Designing a minibinder against an Acidithiobacillus phosphopantetheinyl transferase domain

The face of a beta sheet poses an awkward chemical problem: a binder must cover exposed nonpolar side chains without stranding the polar groups between them away from water. Here that surface belongs to a 4'-phosphopantetheinyl transferase domain-containing protein from Acidithiobacillus, and a 63-residue minibinder meets it with a strand and two helices.

Target sequence: MPTLRPLQPMMLIGYDMQSLKEFKRKTALTRSLSVFTRQELNFCECRASAASSLAGIFCAKEAFIKAISSMHSTPAFMFTDIDVQHEPNGRPYLAIRSAISVFMSDQCLAADLSITHTADIAGAIVIVANKVMSNG

Starting binder: NYLPVVLDGKPFDVSPEEARKIIQDVLKEIEKVISSVDDKKSKEEARKAFDEFLEAAEKYLNQ

Predicted complex (target, then binder):
């Protein structure tokens, strides 16, 4: 049986960029709960540029998918299993759910992200790496 | 002292310094595209977000 912990430390990096022109056309027409969580939609509805914020969140999900899918044994998951939340200071973080959350815990993985956007372009980068071990 | 880094499906076996450079290069690529729209507010926000991301990444690089 393979171990529940990774055999060696690793760092997985994914990034994504999205045209807001194309994103606004697609997302404004659907507002899909198959892509965005209720929390994400609520967060973005309160912002001056809701479409830019949603595009940033989408890029973050794509970046995470690219990063984690590099691993051979990654289970299937949905866009809504990736929930982009925000700290009180506005800093985004990933709240991962379902089978992919269990997988990350079993592999001792954590994720970090950065999101940025303009009126024309959104972008995000995600790192998935082994959790920092205290005094190990 | 080498760390496996996978970027865009390509594996690299690199030092922590080289891993940091890879991350910085990706951030510069994103910033270059963002800056092409000449939006000073977005540039400042991107730089802040990237600095915070690099700070978070250091926890993985300096263990």
């Amino acid at each position: 049986m393979p171990t529940l912990r990774p055999l060696q430390p690793m760092m997985l990096i994914g990034y994504d960029m999205q045209s807001l022109k194309e994103f606004k056309r697609k997302t404004a027409l659907t507002r899909s709960l198959s892509v965005f969580t209720r929390q994400e939609l609520n967060f973005c509805e309160c912002r001056a540029s809701a479409a830019s914020s949603l595009a940033g969140i989408f890029c973050a999900k794509e970046a995470f998918i690219k990063a984690i899918s590099s691993m051979h044994s990654t289970p299937a998951f949905m866009f809504t299993d990736i929930d982009v939340q925000h700290e009180p200071n506005g800093r985004p973080y990933l709240a991962i759910r379902s089978a992919i959350s269990v997988f990350m815990s079993d592999q001792c993985l954590a994720a970090d992200l950065s999101i940025t956007h303009t009126a024309d372009i959104a972008g995000a980068i995600v790192i998935v790496a082994n959790k920092v071990m205290s005094n190990g | 002292n080498y760390l496996p880094v996978v970027l865009d499906g390509k594996p690299f076996d690199v030092s922590p310094e080289e891993a940091r450079k890879i991350i910085q290069d990706v951030l510069k690529e994103i910033e270059k595209v963002i800056s092409s729209v000449d939006d000073k507010k977005s540039k400042e926000e991107a730089r802040k977000a990237f600095d915070e991301f690099l700070e978070a990444a250091e926890k993985y690089l300096n263990q």

All structures and outcomes here are computed predictions, plausible but untested by measurement. Each mutant is made from the current lead and compared with it, beginning with the starting binder.

Binder Ile23, in the first helix, rests against target Met11 and Ile127. What does I23L do to affinity for the target?

Prediction: It reduces it. The mutant cannot be placed reliably on the target. Leucine matches isoleucine in size and greasiness, so the shape of the branching probably matters.

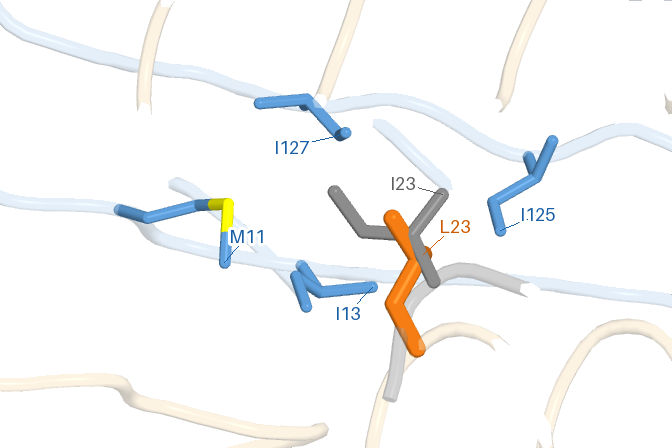
I23L beside target Met11, Ile13, Ile125 and Ile127, with the old side chain gray, the new one orange and target residues blue. Only one of the repeated predictions is pictured each time, with dashes for its possible hydrogen bonds; the description keeps to bonds found in a majority of the models.

In the binder's second helix, Phe53 covers target Asp112, Leu113, Ser114, Ile125 and Ile127, while Leu61 meets target Met11. Does F53V/L61M make the binder less effective?

Prediction: Yes, less effective. Its bound position is uncertain. Losing the broad aromatic ring is a plausible cause, though neither replacement is tested alone.

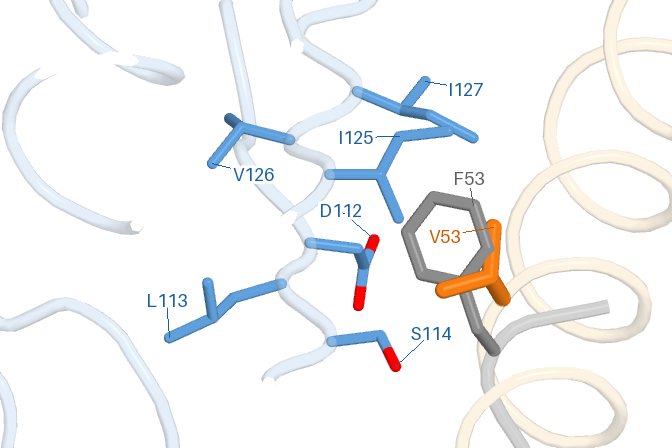
F53V beside target Asp112, Ser114, Ile125 and Ile127.

Binder Ile30, in the first helix, touches target Met17, and binder Val37, in the following loop, touches target Thr118 and Asp120. Should I30T/V37K be considered a downgrade from the current lead?

Prediction: Yes, a downgrade. No dependable complex emerges. Both replacements add polar groups, which may be costly to bury.

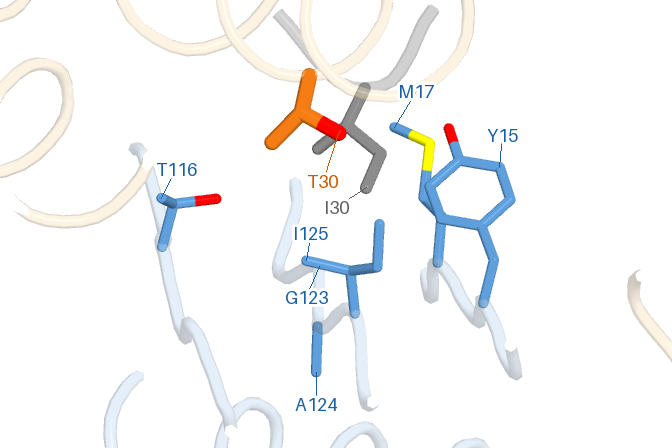
I30T beside target Tyr15, Met17, Thr116 and Ile125.

Binder Ile23 and Leu61 converge on target Met11, with the former also reaching target Ile127. What is the net effect of I23H/L61I?

Prediction: A large net loss in binding. The new contacts are unresolved. A polar ring probably suits this oily patch poorly, although beta-branched isoleucine could also disturb the second helix.

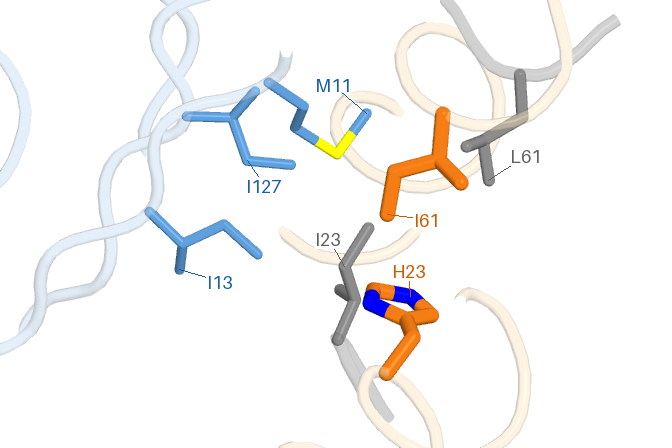
I23H/L61I overlaid on the earlier pose, with target Met11, Ile13 and Ile127.

Val6, in the binder's strand, forms backbone hydrogen bonds with target Met11 and Ile13 and contacts target Leu12 and Ser70. Binder Ile23 meets target Met11 and Ile127. How does V6G/I23L affect the thermodynamic favorability of binding?

Prediction: It goes down sharply. No trustworthy arrangement is found. The loss exceeds that of I23L alone, suggesting that glycine adds harm by removing a side chain and loosening the strand.

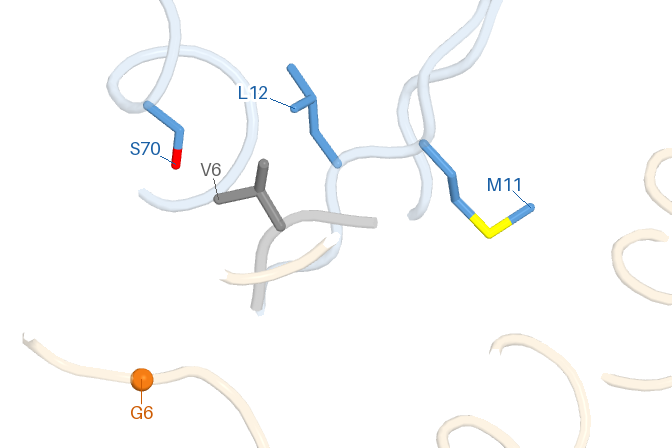
V6G overlaid on the earlier pose, with target Met11, Leu12 and Ser70.

Pro4, in the binder's strand, touches target Pro9 and pairs with the backbone of target Met11. Binder Asp8, in a loop, only grazes target Ile13. What does P4E/D8L do to affinity?

Prediction: It reduces it. The binding geometry is too uncertain for contacts to explain the loss, and either replacement could be responsible.

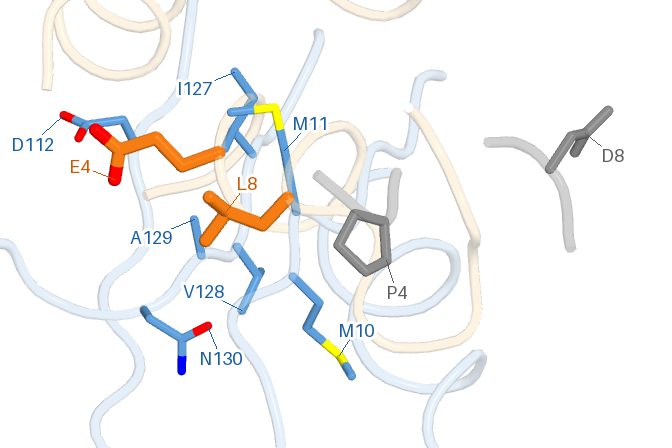
P4E/D8L overlaid on the earlier pose, with target Met10, Met11, Asp112 and Ile127.

Along the binder's first helix, Ile30 contacts target Met17, and Ile34 contacts target Thr116 and Thr118. Does I30A/I34Y render the binder less effective?

Prediction: Yes, far less effective. The mutant has no well-defined placement. Alanine may leave a gap while tyrosine crowds its neighbors, but their effects cannot be separated.

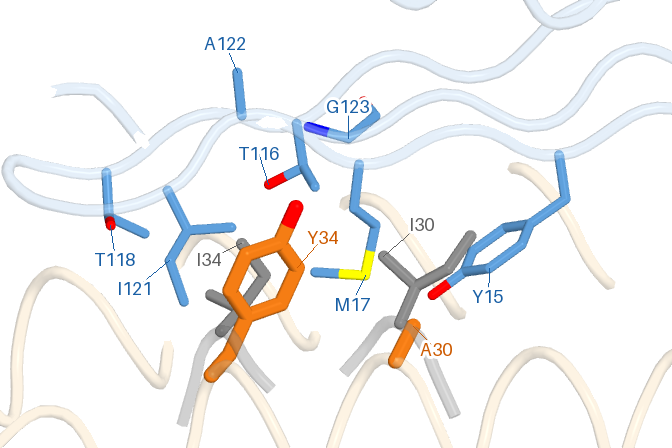
I30A/I34Y beside target Met17, Thr116, Thr118 and Ile121.

Binder Asp39 sits in a loop without lasting target contact, whereas binder Phe53 spans target Asp112 through Ser114, Ile125 and Ile127. Is D39E/F53W a downgrade?

Prediction: Yes, a downgrade. How it would dock is unclear. Since mutants with smaller and larger residues both lose, phenylalanine may fit particularly well, though each carries another replacement.

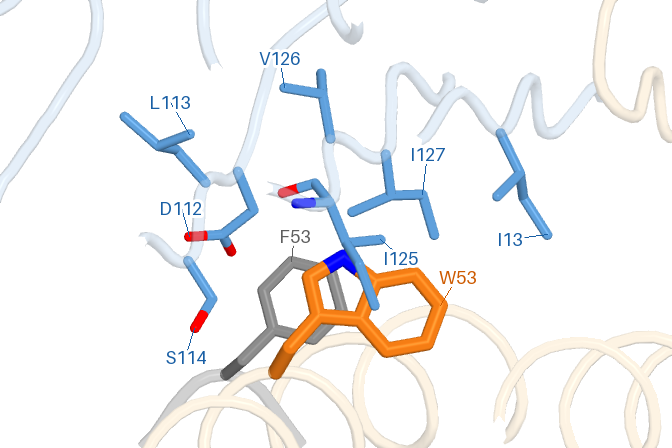
F53W beside target Asp112, Ser114, Ile125 and Ile127.

In the binder's second helix, Phe50 brushes target Ser114 and Thr116, and Glu52 just reaches target Arg91. What is the net effect of F50Y/E52W?

Prediction: A net loss in binding. Without a reliable complex, the cause remains open. Added bulk and the loss of a negative charge near arginine are both candidates.

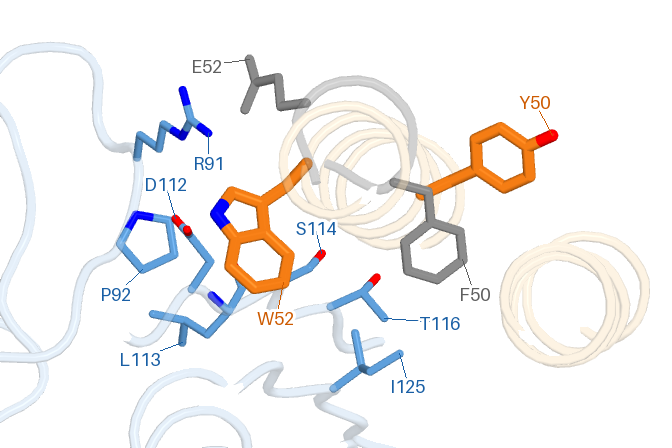
F50Y/E52W overlaid on the earlier pose, with target Arg91, Ser114 and Thr116.

Binder Val26, in the first helix, lies against target Tyr15 and Ile125. Binder Ala49, in the second, hydrogen-bonds through its backbone to target Ser114. How does V26I/A49S affect the favorability of binding?

Prediction: It goes up, and this mutant becomes the current lead. Binder Ile26 keeps the same partners, and binder Ser49 hydrogen-bonds to target Ser114. Elsewhere, binder Ile34 and Tyr60 lose touch with target Thr116 and Ala110, respectively. Fuller nonpolar packing, the added hydroxyl, or both may account for the gain.

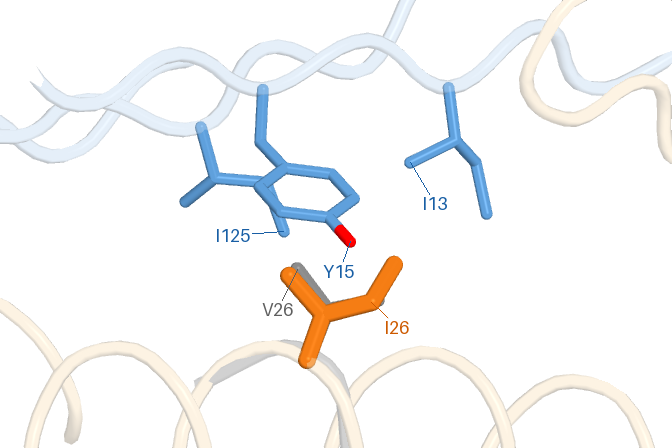
V26I beside target Ile13, Tyr15 and Ile125.

In this new lead, binder Ile30 still leans on target Met17. What does I30L do to affinity?

Prediction: It reduces it. Leucine reaches target Gly123 and Ile125 as well as Met17, but binder Ile23 loses target Met11 and binder Leu27 loses target Ile125. The altered branching may shift the helix, gaining local contacts at its neighbors' expense.

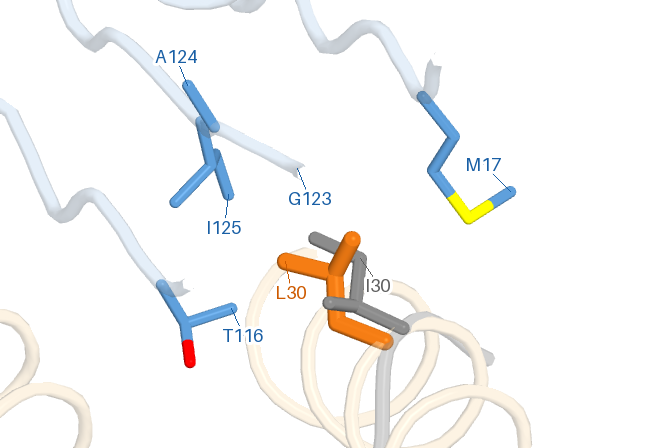
I30L beside target Met17, Gly123 and Ile125.

Binder Glu52 now rests against target Arg91. The binder's terminal Gln63 touches target Val132 and hydrogen-bonds to the backbone of target Asn130. Does E52Y/Q63I make the binder less effective?

Prediction: Yes, much less effective. The tyrosine contacts and hydrogen-bonds to target Arg91, but the isoleucine finds no steady partner. Losing the terminal hydrogen bond or the negative charge beside arginine could explain the drop.

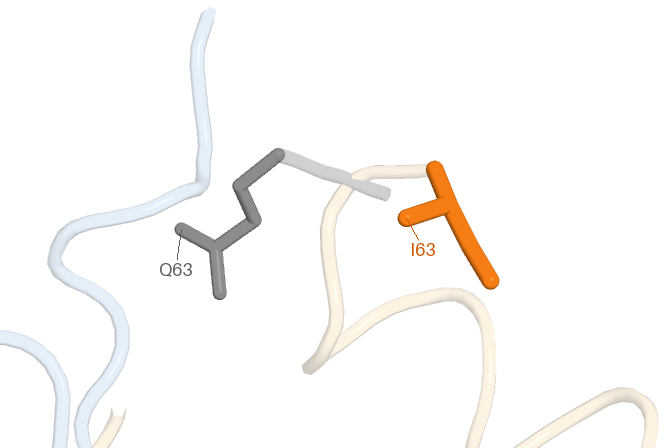
Q63I with the old binder overlaid on the new pose and no target residue close enough to draw.

Val5, in the binder's strand, contacts target Ile13, while Asp39, in a binder loop, has no consistent target partner. Should V5I/D39E count as a downgrade?

Prediction: Yes, a downgrade. The new isoleucine meets target Met11 instead of Ile13, and binder Val37 loses target Thr118. The strand may sit differently, but D39E, present in an earlier losing mutant too, cannot be cleared.

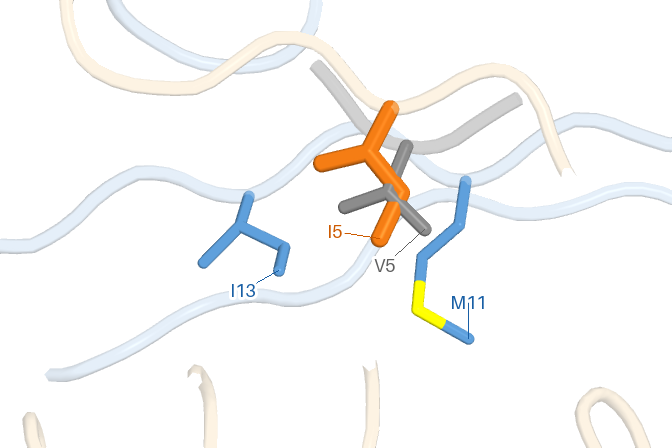
V5I beside target Met11 and Ile13.

Binder Ile23 sits against target Met11 in the current lead. What is the net effect of I23Y?

Prediction: A large net loss in binding. No credible bound arrangement emerges. Taken with the leucine and histidine mutants, this suggests a snug nonpolar space suited to isoleucine's shape.

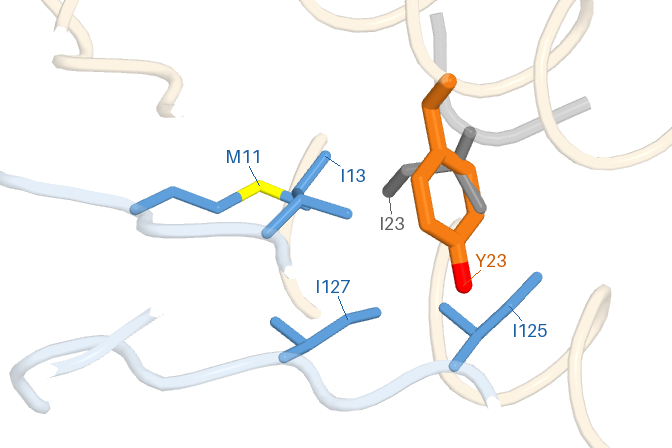
I23Y beside target Met11, Ile13, Ile125 and Ile127.

Binder Val33, in the first helix, contacts target Met17 and Ile121. How does V33A affect the favorability of binding?

Prediction: It goes up, and the replacement is carried forward. Alanine only skims those partners, but binder Glu29 now hydrogen-bonds to target Tyr15 and lies against target Tyr15 and Met17. A smaller side chain may let the helix settle more comfortably, and alanine also favors helical structure.

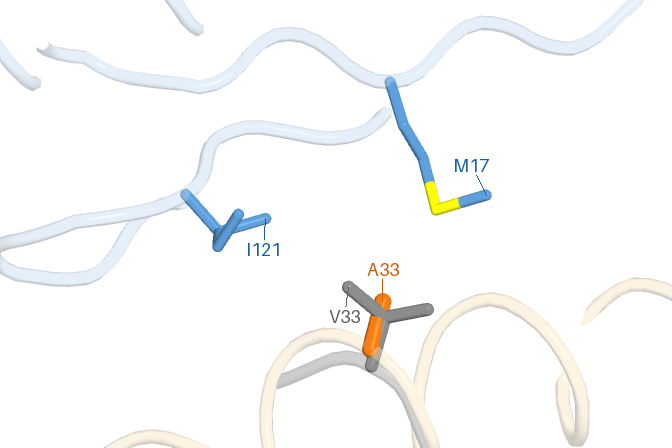
V33A beside target Met17 and Ile121.

Binder Pro4 pairs with the backbone of target Met11. Binder Val6 pairs with target Met11 and Ile13 while touching target Leu12 and Ser70. What does P4L/V6I do to affinity?

Prediction: It raises it greatly, giving a new lead. Binder Leu4 forms backbone hydrogen bonds with target Pro9 as well as Met11, and binder Ile6 retains valine's contacts. Target Thr116 exchanges binder Ile34 for binder Phe50. Leucine has the backbone NH that proline lacks, which probably extends the strand pairing, though the larger isoleucine may also contribute.

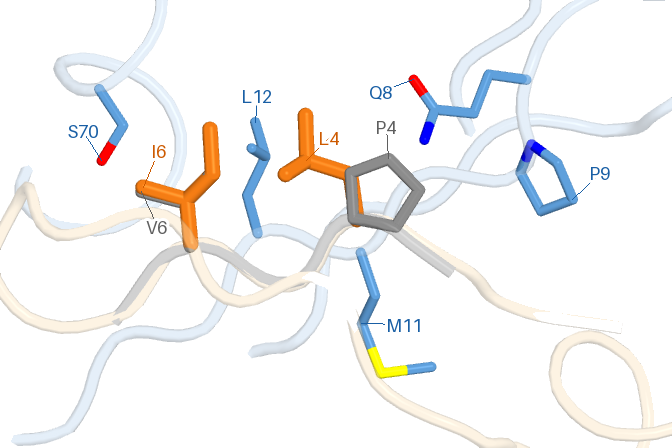
P4L/V6I beside target Pro9, Met11, Leu12 and Ser70.

Leu7, in the binder's strand, covers target Ile13 and Tyr15, and binder Ile30 meets target Met17. Is L7Y/I30V a downgrade from the current lead?

Prediction: Yes, a severe downgrade. The tyrosine lies against target Lys66 and makes backbone hydrogen bonds with target Ile13 and Ser70, while the valine touches target Met17 and Ile125. Binder Leu3 takes over from Leu4 in pairing with target Pro9 and Met11. This suggests a slipped strand, though either replacement could drive the loss.

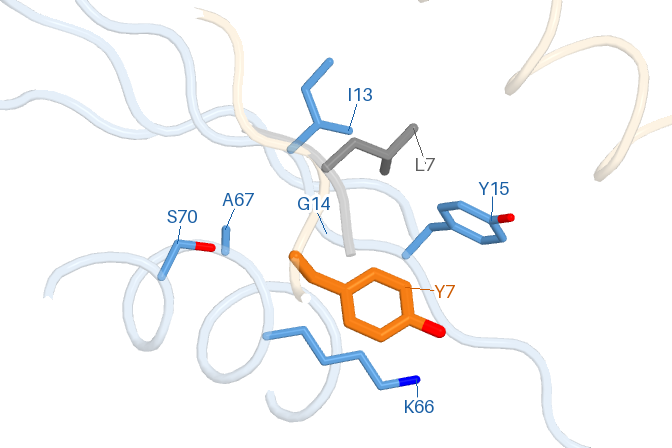
L7Y beside target Ile13, Tyr15, Lys66 and Ser70.

Binder Ser49 hydrogen-bonds to target Ser114, and binder Phe53 covers target Asp112 through Ser114, Ile125 and Ile127. Should S49Q/F53V be considered a downgrade?

Prediction: Yes, a large one. The glutamine bonds to the backbone of target Ile115 instead, and the valine no longer reaches target Asp112 or Leu113. A new salt bridge between binder Glu52 and target Arg91 does not compensate. Reduced coverage fits the earlier F53V mutant, but the longer glutamine may share the blame.

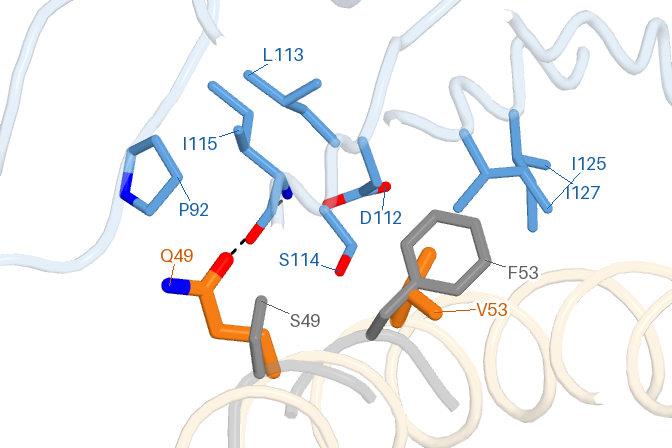
S49Q/F53V beside target Asp112, Leu113, Ser114, Ile115, Ile125 and Ile127.

The best design overall carries P4L/V6I/V26I/V33A/A49S. It has a confidently modelled interface and is predicted to bind far better than the starting binder.

Final sequence: NYLLVILDGKPFDVSPEEARKIIQDILKEIEKAISSVDDKKSKEEARKSFDEFLEAAEKYLNQ

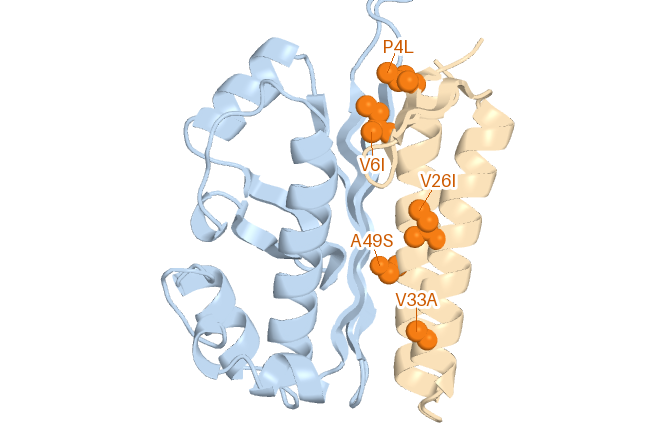
The final complex, with the target pale blue, the binder pale orange and side chains that differ from the start as orange spheres.

Against this target, the predictions favor a binder strand that pairs with the backbone of target Pro9, Met11 and Ile13. That strand does best with a free backbone NH at position 4 and aliphatic side chains, as in binder Leu4, Val5, Ile6 and Leu7. In the binder's first helix, they favor isoleucine at 23, 26 and 30, covering target Met11, Tyr15, Ile125 and Met17. A small residue at binder position 33 appears to let binder Glu29 reach target Tyr15.

On the binder's second helix, the favored combination is a small hydrogen-bonding residue at 49 facing target Ser114, phenylalanine at 53 lying across the sheet, and glutamate at 52 near target Arg91. Beyond it, binder Gln63 supplies a polar link to the target backbone.

The predictions argue most directly against leucine or tyrosine at binder position 23 and leucine at 30. With less certainty, because the evidence comes from combined replacements, they also discourage glycine at 6, tyrosine at 7 or 34, resizing Phe53, and making the binder's last residue nonpolar.